# Recognition of an HTH ArsR-type domain by a minibinder

The target is an HTH ArsR-type domain-containing protein from Anaerolineaceae.

Target sequence: MPENDLKPVFDVNDLQTMKVLVSRLRLKVLRVLIDQPSTIREVARELNIPPNRLYYHFSLLEQCGAIRVVETRLIAGILENRYRAVARKYQVKPDLLEEELGENTPVAKQSSLPSVEQEKSL

Starting binder: NEFDEEFEKYEKELEGFDDASIDLVKQLIKRFRKIFKRRLKKEDKKDKKAAEKSYAKAFKRFIKFIKRLLDDDEQ

Backbone model:
């Protein structure tokens, strides 16, 4: 039943989204939200970590479109969001790294890293 | 074959992880390898050894970058 709410695939097609998703903690959060809609507190309980460690990570996942709010409830005077993953699988588009690495150029001759964070180190 | 040696070394590191959340990282590494192998085929024969060495170096940098991303969320 929860499976019918999800797209089959979310395509990771930019480096910013890739950087958000290449994270052990954020991938664990995403796994929980693929399995079922959950609040931040529910995910924190599932992962056995304090909820205050997750608010920023949820904001990153939502900003890149990997998760969405599916319900908001008023509980004891406080609004609480319930989130869900947008897809069952998250996969890298074939052309993502190709565009970063340039066509027909050896990687060592160009910026060979996903570049947003690394431009300063050159 | 220096590039293939580095790729196999890192793949063995990843096999110690049985967390399904690592699947995206494996996809990225396989894609990187595909790009390099295609580009190596286009290199002139006299340049292939130097190119392999350069690609192995670039792969090491890419792996260090991925590891930094994965390590940043332990805090």
């Amino acid at each position: 039943m929860p499976e019918n709410d999800l797209k089959p695939v979310f395509d990771v097609n930019d480096l910013q989204t890739m950087k958000v998703l290449v994270s052990r903690l954020r991938l664990k959060v995403l796994r929980v939200l693929i399995d079922q809609p959950s609040t931040i507190r529910e995910v924190a309980r599932e992962l056995n970590i304090p909820p205050n460690r997750l608010y920023y990570h949820f904001s990153l996942l939502e900003q890149c479109g990997a998760i969405r709010v599916v319900e908001t409830r008023l509980i004891a005077g406080i609004l609480e969001n319930r989130y869900r993953a947008v897809a069952r699988k998250y996969q890298v588009k074939p052309d993502l790294l190709e565009e970063e690495l340039g066509e027909n150029t050896p990687v060592a001759k160009q910026s060979s890293l996903p570049s947003v964070e690394q431009e300063k180190s050159l | 074959n220096e590039f293939d040696e580095e790729f196999e070394k890192y793949e063995k590191e990843l096999e110690g992880f049985d967390d399904a959340s690592i699947d995206l990282v494996k996809q990225l590494i396989k894609r990187f390898r595909k790009i390099f192998k295609r580009r190596l085929k286009k290199e002139d024969k006299k340049d292939k050894k130097a190119a392999e060495k350069s690609y192995a170096k670039a792969f090491k940098r890419f792996i260090k970058f991925i590891k930094r991303l994965l390590d940043d969320d332990e805090q």

All structures and binding outcomes described here are computed predictions, not measurements.

## Round 1: S21V + L24F

With S21V + L24F, the design is predicted to bind more tightly than the starting binder. Both edits lie in helix 2. Val21 keeps serine's contact with target Leu27 and adds Arg24. Phe24 retains target Leu21 and Val92, trading Gln91 for Val22, Leu27 and Tyr90. Fuller coverage of this largely nonpolar patch may outweigh the loss of contact with target Pro114 as the pose shifts. This design becomes the parent.

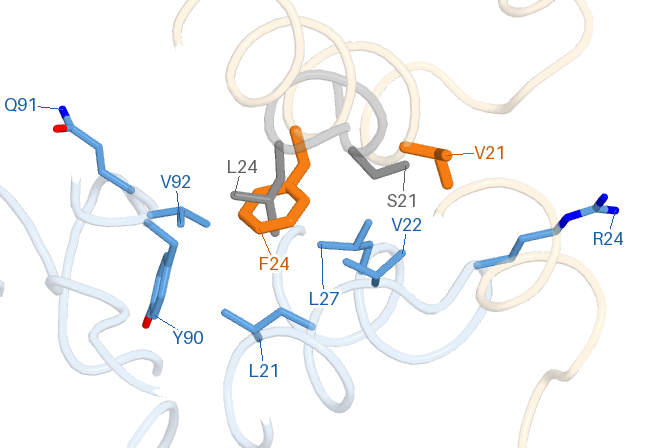
L24F and S21V, with old side chains in gray, new ones in orange, and target Leu21, Val22, Arg24, Leu27, Tyr90, Gln91 and Val92 in blue. Each close-up shows one of several predicted models, with close polar atoms joined by dashes; a bond that most other predictions lack is treated as absent in the text.

## Round 2: A20V + F32K

A20V + F32K ranks far higher than the parent. In helix 2, Val20 adds target Lys28 to alanine's contacts with target Leu27 and Arg31. Where Phe32 lay against target Leu97 and Leu101, Lys32 hydrogen-bonds to the backbone of Leu97 and Glu99. The binder repositions, bringing its Phe65 against target Leu101 and Gly102. Added packing, backbone recognition or both could explain the gain, and both edits are carried forward.

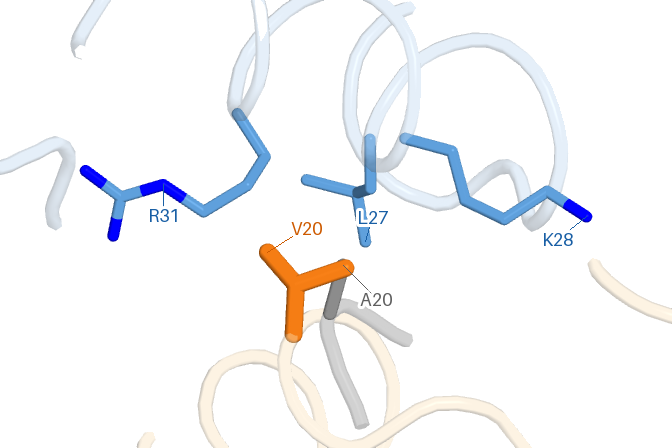
A20V beside target Leu27, Lys28 and Arg31.

## Round 3: F17L + L69K

F17L + L69K is expected to reduce affinity and is not kept. The binder's loop residue 17 still meets target Arg24, but in helix 3, Lys69 retains only Val22 of leucine's contacts with target Lys19 and Val22. A positive charge may be unwelcome beside Lys19, although removing the ring at position 17 could also matter.

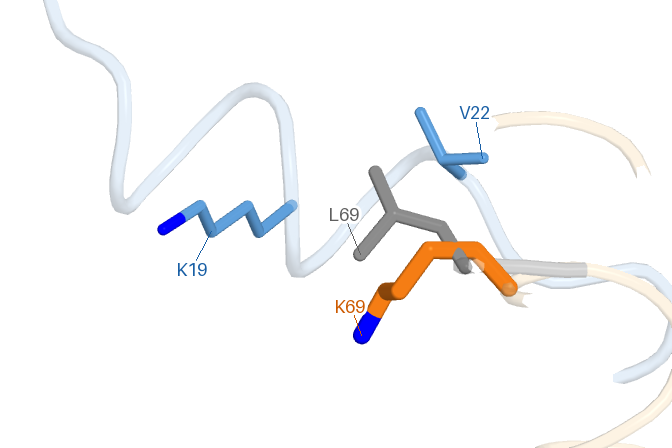
L69K with target Lys19 and Val22.

## Round 4: Q27L + R61K

Q27L + R61K gives a poorer predicted binder, so the parent stays. Gln27 in helix 2 rests against Gln91 on a target strand, which leucine only grazes. Lys61 in helix 3 preserves arginine's contact with target Glu103. A polar amide plausibly suits the strand better than a branched hydrocarbon does.

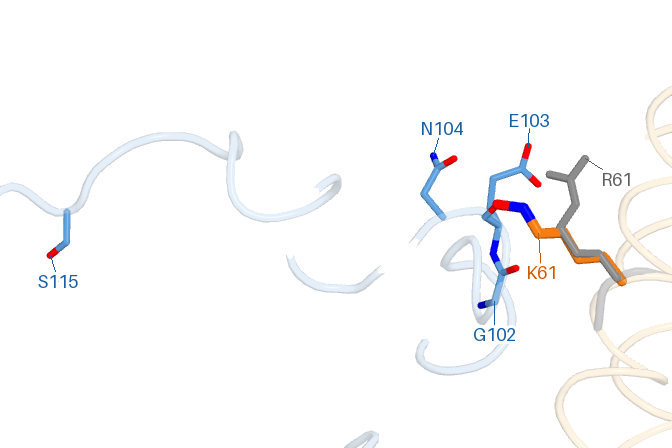
R61K near target Gly102, Glu103, Asn104 and Ser115.

## Round 5: F17H + F24I

The F17H + F24I variant is predicted to bind far more weakly. His17 hydrogen-bonds to target Arg24 in place of phenylalanine's packing. Ile24 keeps target Leu27 and Tyr90 but no longer reaches Leu21, and binder Arg31 lets go of target Gln91. Isoleucine may underfill the nonpolar patch, though its effect cannot be separated from that of histidine.

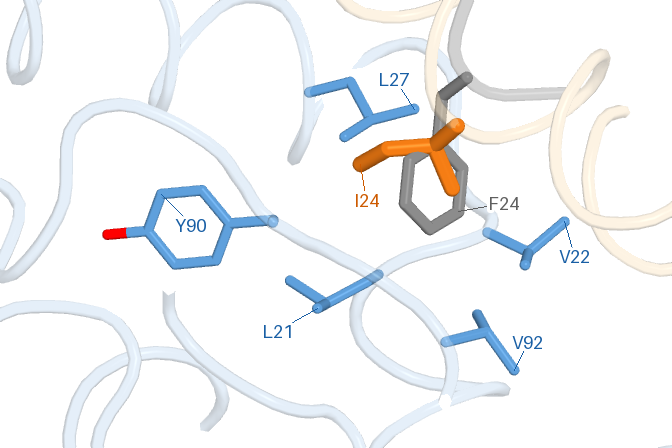
F24I among target Leu21, Val22, Leu27, Tyr90 and Val92.

## Round 6: R61K + R68K

R61K + R68K ranks about level with the parent and is not adopted. Lys61 gives up target Glu103 for a glancing approach to Asn104, while position 68, also in helix 3, loses its faint contact with target Gly102. Neither arginine appears essential, which points to Q27L as the likelier liability in round 4.

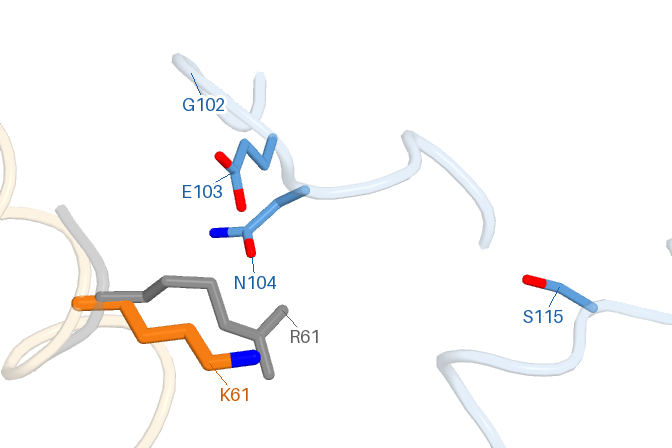
R61K with target Gly102, Glu103, Asn104 and Ser115.

## Round 7: R31D + I66R

R31D + I66R ranks far lower. In the parent, Arg31 of helix 2 hydrogen-bonds to target Gln91 and the Val92 backbone and leans on Leu97, while Ile66 of helix 3 brushes target Met18 and Val22. The variant cannot be placed reliably, so its contacts are unknown. An acid on a short side chain, or a bulky cation, may be hard to accommodate beside these nonpolar groups.

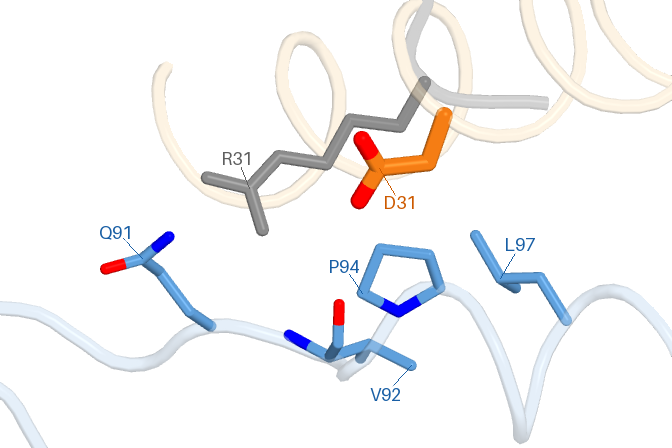
R31D with target Gln91, Val92, Pro94 and Leu97.

## Round 8: F24M + R61K

F24M + R61K is expected to reduce affinity sharply. Like phenylalanine, Met24 touches target Leu21, Leu27 and Tyr90, but the pose moves, Lys61 has no lasting partner, and binder Val20 and Leu70 lose target Lys28 and Ser23, respectively. Since R61K is tolerated in round 6, suspicion falls on F24M. A flexible chain may reach the same neighbors without seating the helix as a rigid ring does.

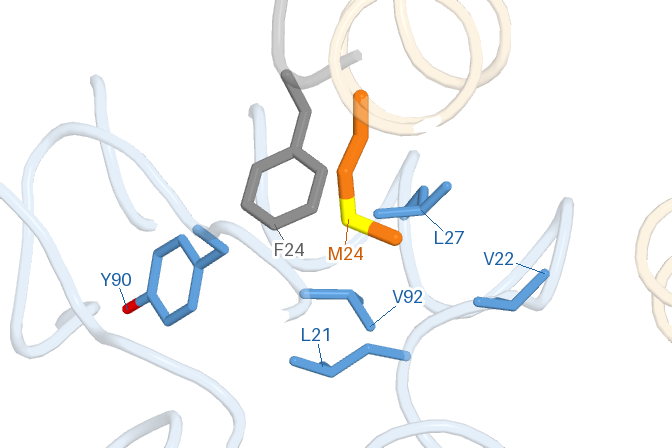
F24M among target Leu21, Val22, Leu27, Tyr90 and Val92.

## Round 9: R38M + L70K

R38M + L70K makes a far poorer predicted binder. The parent's Arg38, in helix 2, forms a salt bridge with target Glu98, and its Leu70, in helix 3, covers target Val22 and Ser23. No dependable pose emerges for the variant. Methionine cannot form the ion pair and lysine brings charge to a nonpolar contact, so either edit could be responsible.

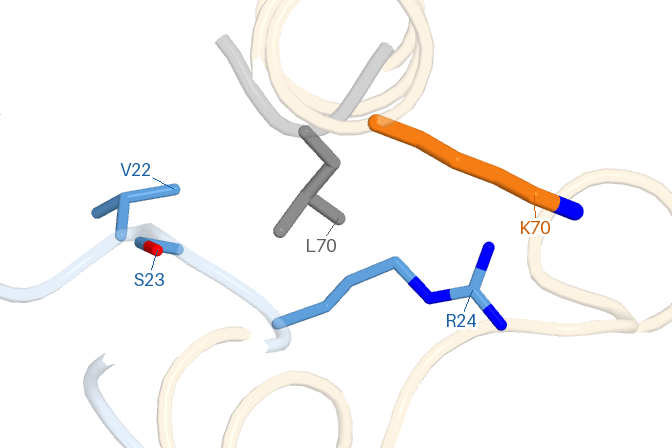
L70K, with the variant superimposed on the parent's pose, beside target Val22, Ser23 and Arg24.

## Round 10: D18N + R39Y

Much weaker binding is predicted for D18N + R39Y. In the binder's loop, Asn18 still touches target Lys28 but lacks aspartate's salt bridge. In helix 2, Tyr39 meets target Ala108, abandoning arginine's salt bridge and backbone hydrogen bond to Glu98. The pose also changes. The loss of complementary charge at either site, or both, is a reasonable explanation.

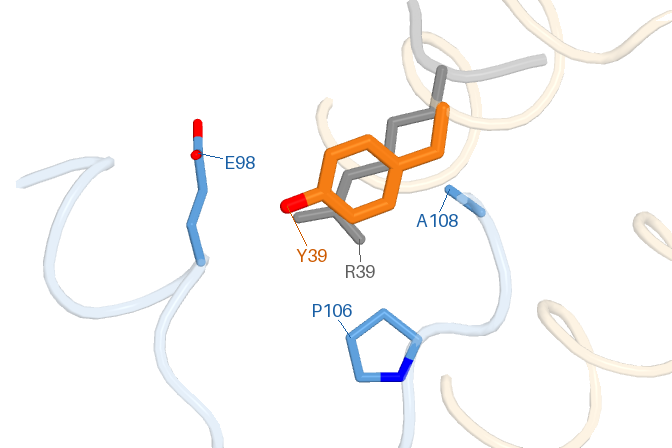
R39Y with target Glu98, Pro106 and Ala108.

## Round 11: R31K + K32N

R31K + K32N ranks far below the parent. Lys31 keeps the hydrogen bond to the target's Val92 backbone but loses Gln91 and Leu97. Asn32 touches target Leu101 instead of bonding to the Leu97 and Glu99 backbone, and binder Phe65 leaves target Leu101 and Gly102 as the pose shifts. Asparagine may be too short to replace lysine, though the pair leaves the cause open.

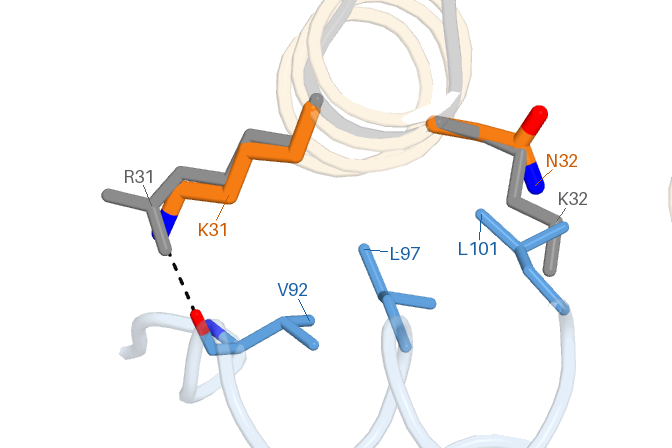
R31K and K32N, with the parent superimposed on the new pose, near target Val92, Leu97 and Leu101.

## Round 12: S54E + L70I

S54E + L70I leaves predicted affinity about the same, and the parent is retained. Position 54 in helix 3 has no persistent target contact in either form. Ile70 preserves leucine's contacts with target Val22 and Ser23 and adds Arg24, suggesting that a similarly sized aliphatic residue serves equally well.

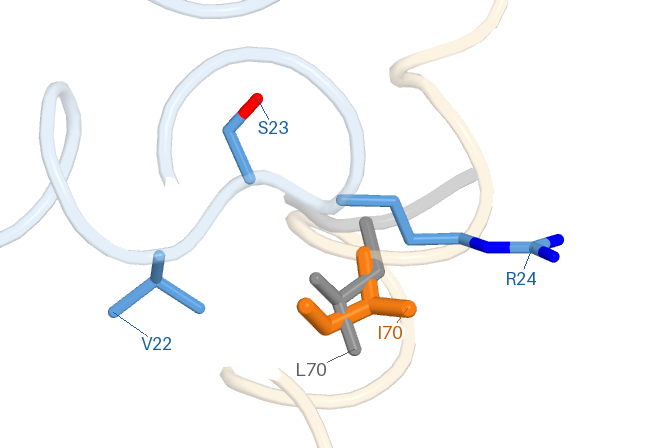
L70I beside target Val22, Ser23 and Arg24.

## Round 13: R39L + D73N

With R39L + D73N, the design is predicted to bind more weakly. Leu39 loses arginine's hold on target Glu98 and finds no stable replacement. In helix 3, Asn73 still touches target Ser23, but exchanges aspartate's Ser23 hydrogen bond and Arg26 salt bridge for bonds to the target backbone at Lys19 and Val22. In the altered pose, these new bonds apparently do not make up for the lost ion pairs.

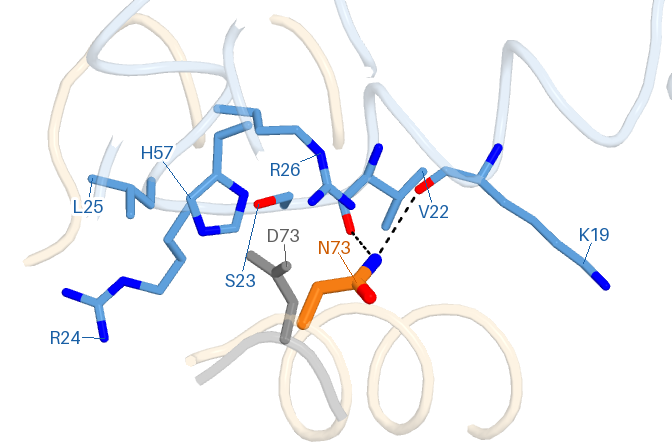
D73N with target residues including Lys19, Val22, Ser23 and Arg26.

## Round 14: F17Y + R31V

F17Y + R31V is expected to enhance affinity. Tyr17 lies against target Arg24 as phenylalanine did. Val31 surrenders arginine's hydrogen bonds and nestles among target Val92, Pro94 and Leu97, while binder Phe24 gains target Val22 and binder Gln27 gains packing with target Val92.

A compact hydrophobe may suit this cluster better than arginine, lysine or aspartate, although tyrosine could share the credit. Both edits enter the new parent.

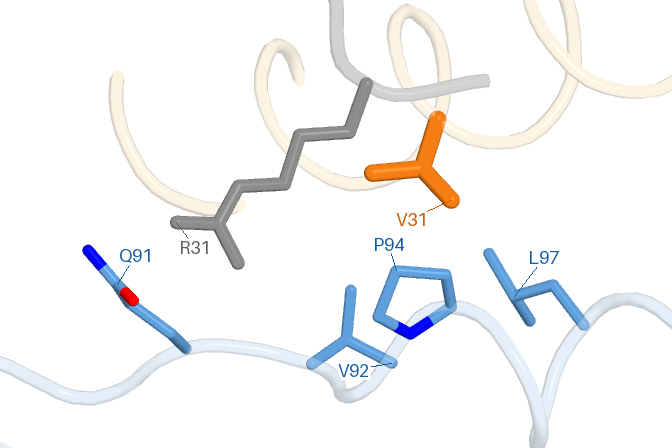
R31V among target Gln91, Val92, Pro94 and Leu97.

## Round 15: L28Y + F65L

L28Y + F65L ranks far lower than this parent. Before the edits, Leu28 in helix 2 contacts target Met18 and Val92, and Phe65 in helix 3 spans target Leu15, Met18, Lys19 and Leu101. The variant's placement is too uncertain to assign contacts. Crowding by tyrosine and reduced coverage by leucine are both possible.

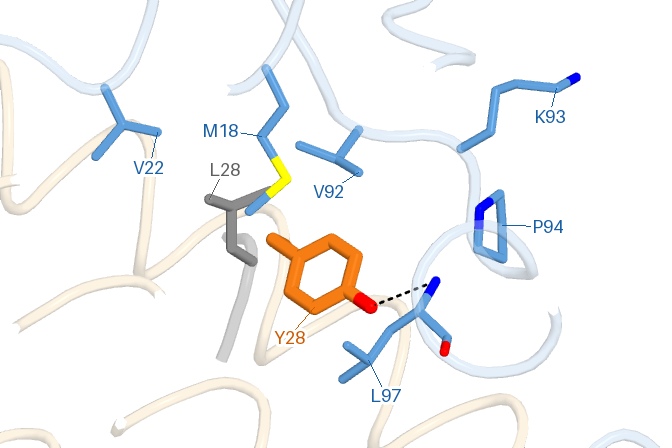
L28Y with target Met18, Val22, Val92, Lys93, Pro94 and Leu97.

## Round 16: L28M + L70W

A large drop in affinity is predicted for L28M + L70W. Met28 adds target Val22 and Leu97 to leucine's partners, and Trp70 keeps target Val22 while exchanging Ser23 for Arg24. Elsewhere, binder Gln27 loses its hydrogen bond to the target's Tyr90 backbone, binder Val21 loses target Arg24, and binder Phe24 trades target Val22 for Gln91 and Val92. Longer or bulkier side chains may gain local contacts at the expense of the surrounding fit.

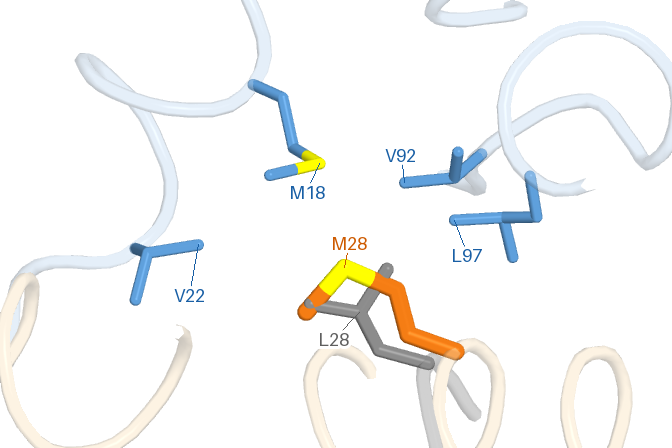
L28M among target Met18, Val22, Val92 and Leu97.

## Round 17: A50G + E74D

A50G + E74D is predicted to bind about as tightly as the parent and is not carried forward. Both sites are in helix 3. Position 50 makes no consistent target contact before or after, and Asp74 maintains glutamate's salt bridge to target Arg24 without its packing. Charge seems to matter more here than length.

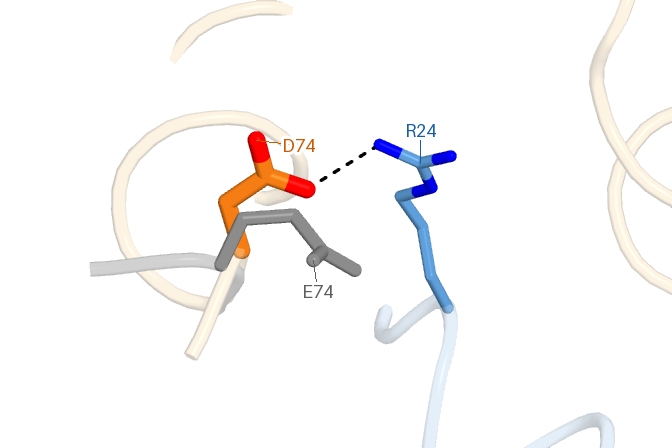
E74D beside target Arg24.

## Round 18: K32H + I66V

K32H + I66V yields a much poorer predicted binder. His32 only skims target Leu97, losing lysine's backbone hydrogen bond, and Val66 stays faintly in touch with target Val22 but not Met18. As the binder shifts, its Gln27 and Val31 lose packing with target Val92 and its Leu28 leaves target Met18. As in round 11, lysine's reach may be missed, though neither round isolates it.

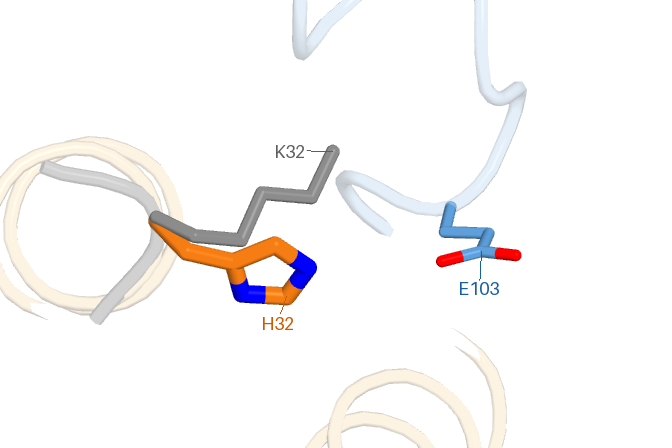
K32H, with the parent superimposed on the new pose, shown with target Glu103.

## The resulting design

The best design comes from round 14 and carries F17Y + A20V + S21V + L24F + R31V + F32K. It ranks far higher than the starting binder, and its interface is predicted with confidence.

Final binder: NEFDEEFEKYEKELEGYDDVVIDFVKQLIKVKRKIFKRRLKKEDKKDKKAAEKSYAKAFKRFIKFIKRLLDDDEQ

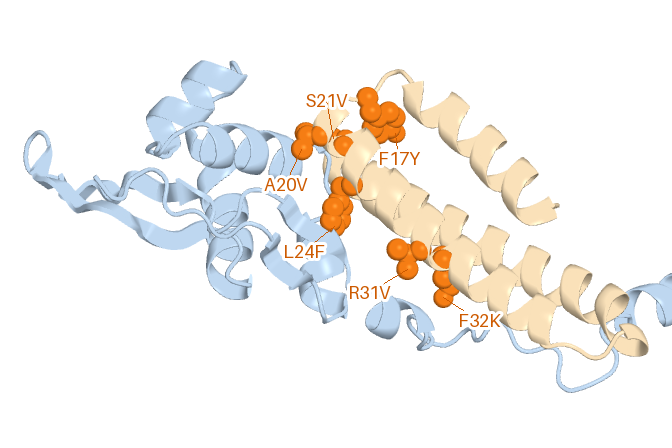
The whole final complex, with the target in pale blue, the binder in pale orange and side chains that differ from the start as orange spheres.

## What the target favors

Because the edits come in pairs, preferences at single positions are inferences. Along binder helix 2, the predictions favor closely fitted nonpolar side chains: small valines at 20 and 21 around target Leu27, phenylalanine at 24 against target Leu21, Val22, Leu27 and Tyr90, leucine at 28, and valine at 31 beside target Val92, Pro94 and Leu97. Binder Phe65, Leu69 and a leucine or isoleucine at 70 extend this surface, while an aromatic ring at 17 covers target Arg24.

Around this core, they favor polar groups with specific partners. Binder Gln27 and Lys32 hydrogen-bond to the target backbone, binder Arg38 and Arg39 pair with target Glu98, and acids at binder positions 18, 73 and 74 meet target Lys28, Arg26 and Arg24, respectively. Binder positions 50, 54, 61 and 68 appear tolerant of the edits tried.

The predictions argue against neutralizing the salt bridges, replacing the ring at 24 or 65, giving up Gln27 or Lys32, placing longer or bulkier residues at 28 and 70, and adding positive charge at 66, 69 or 70.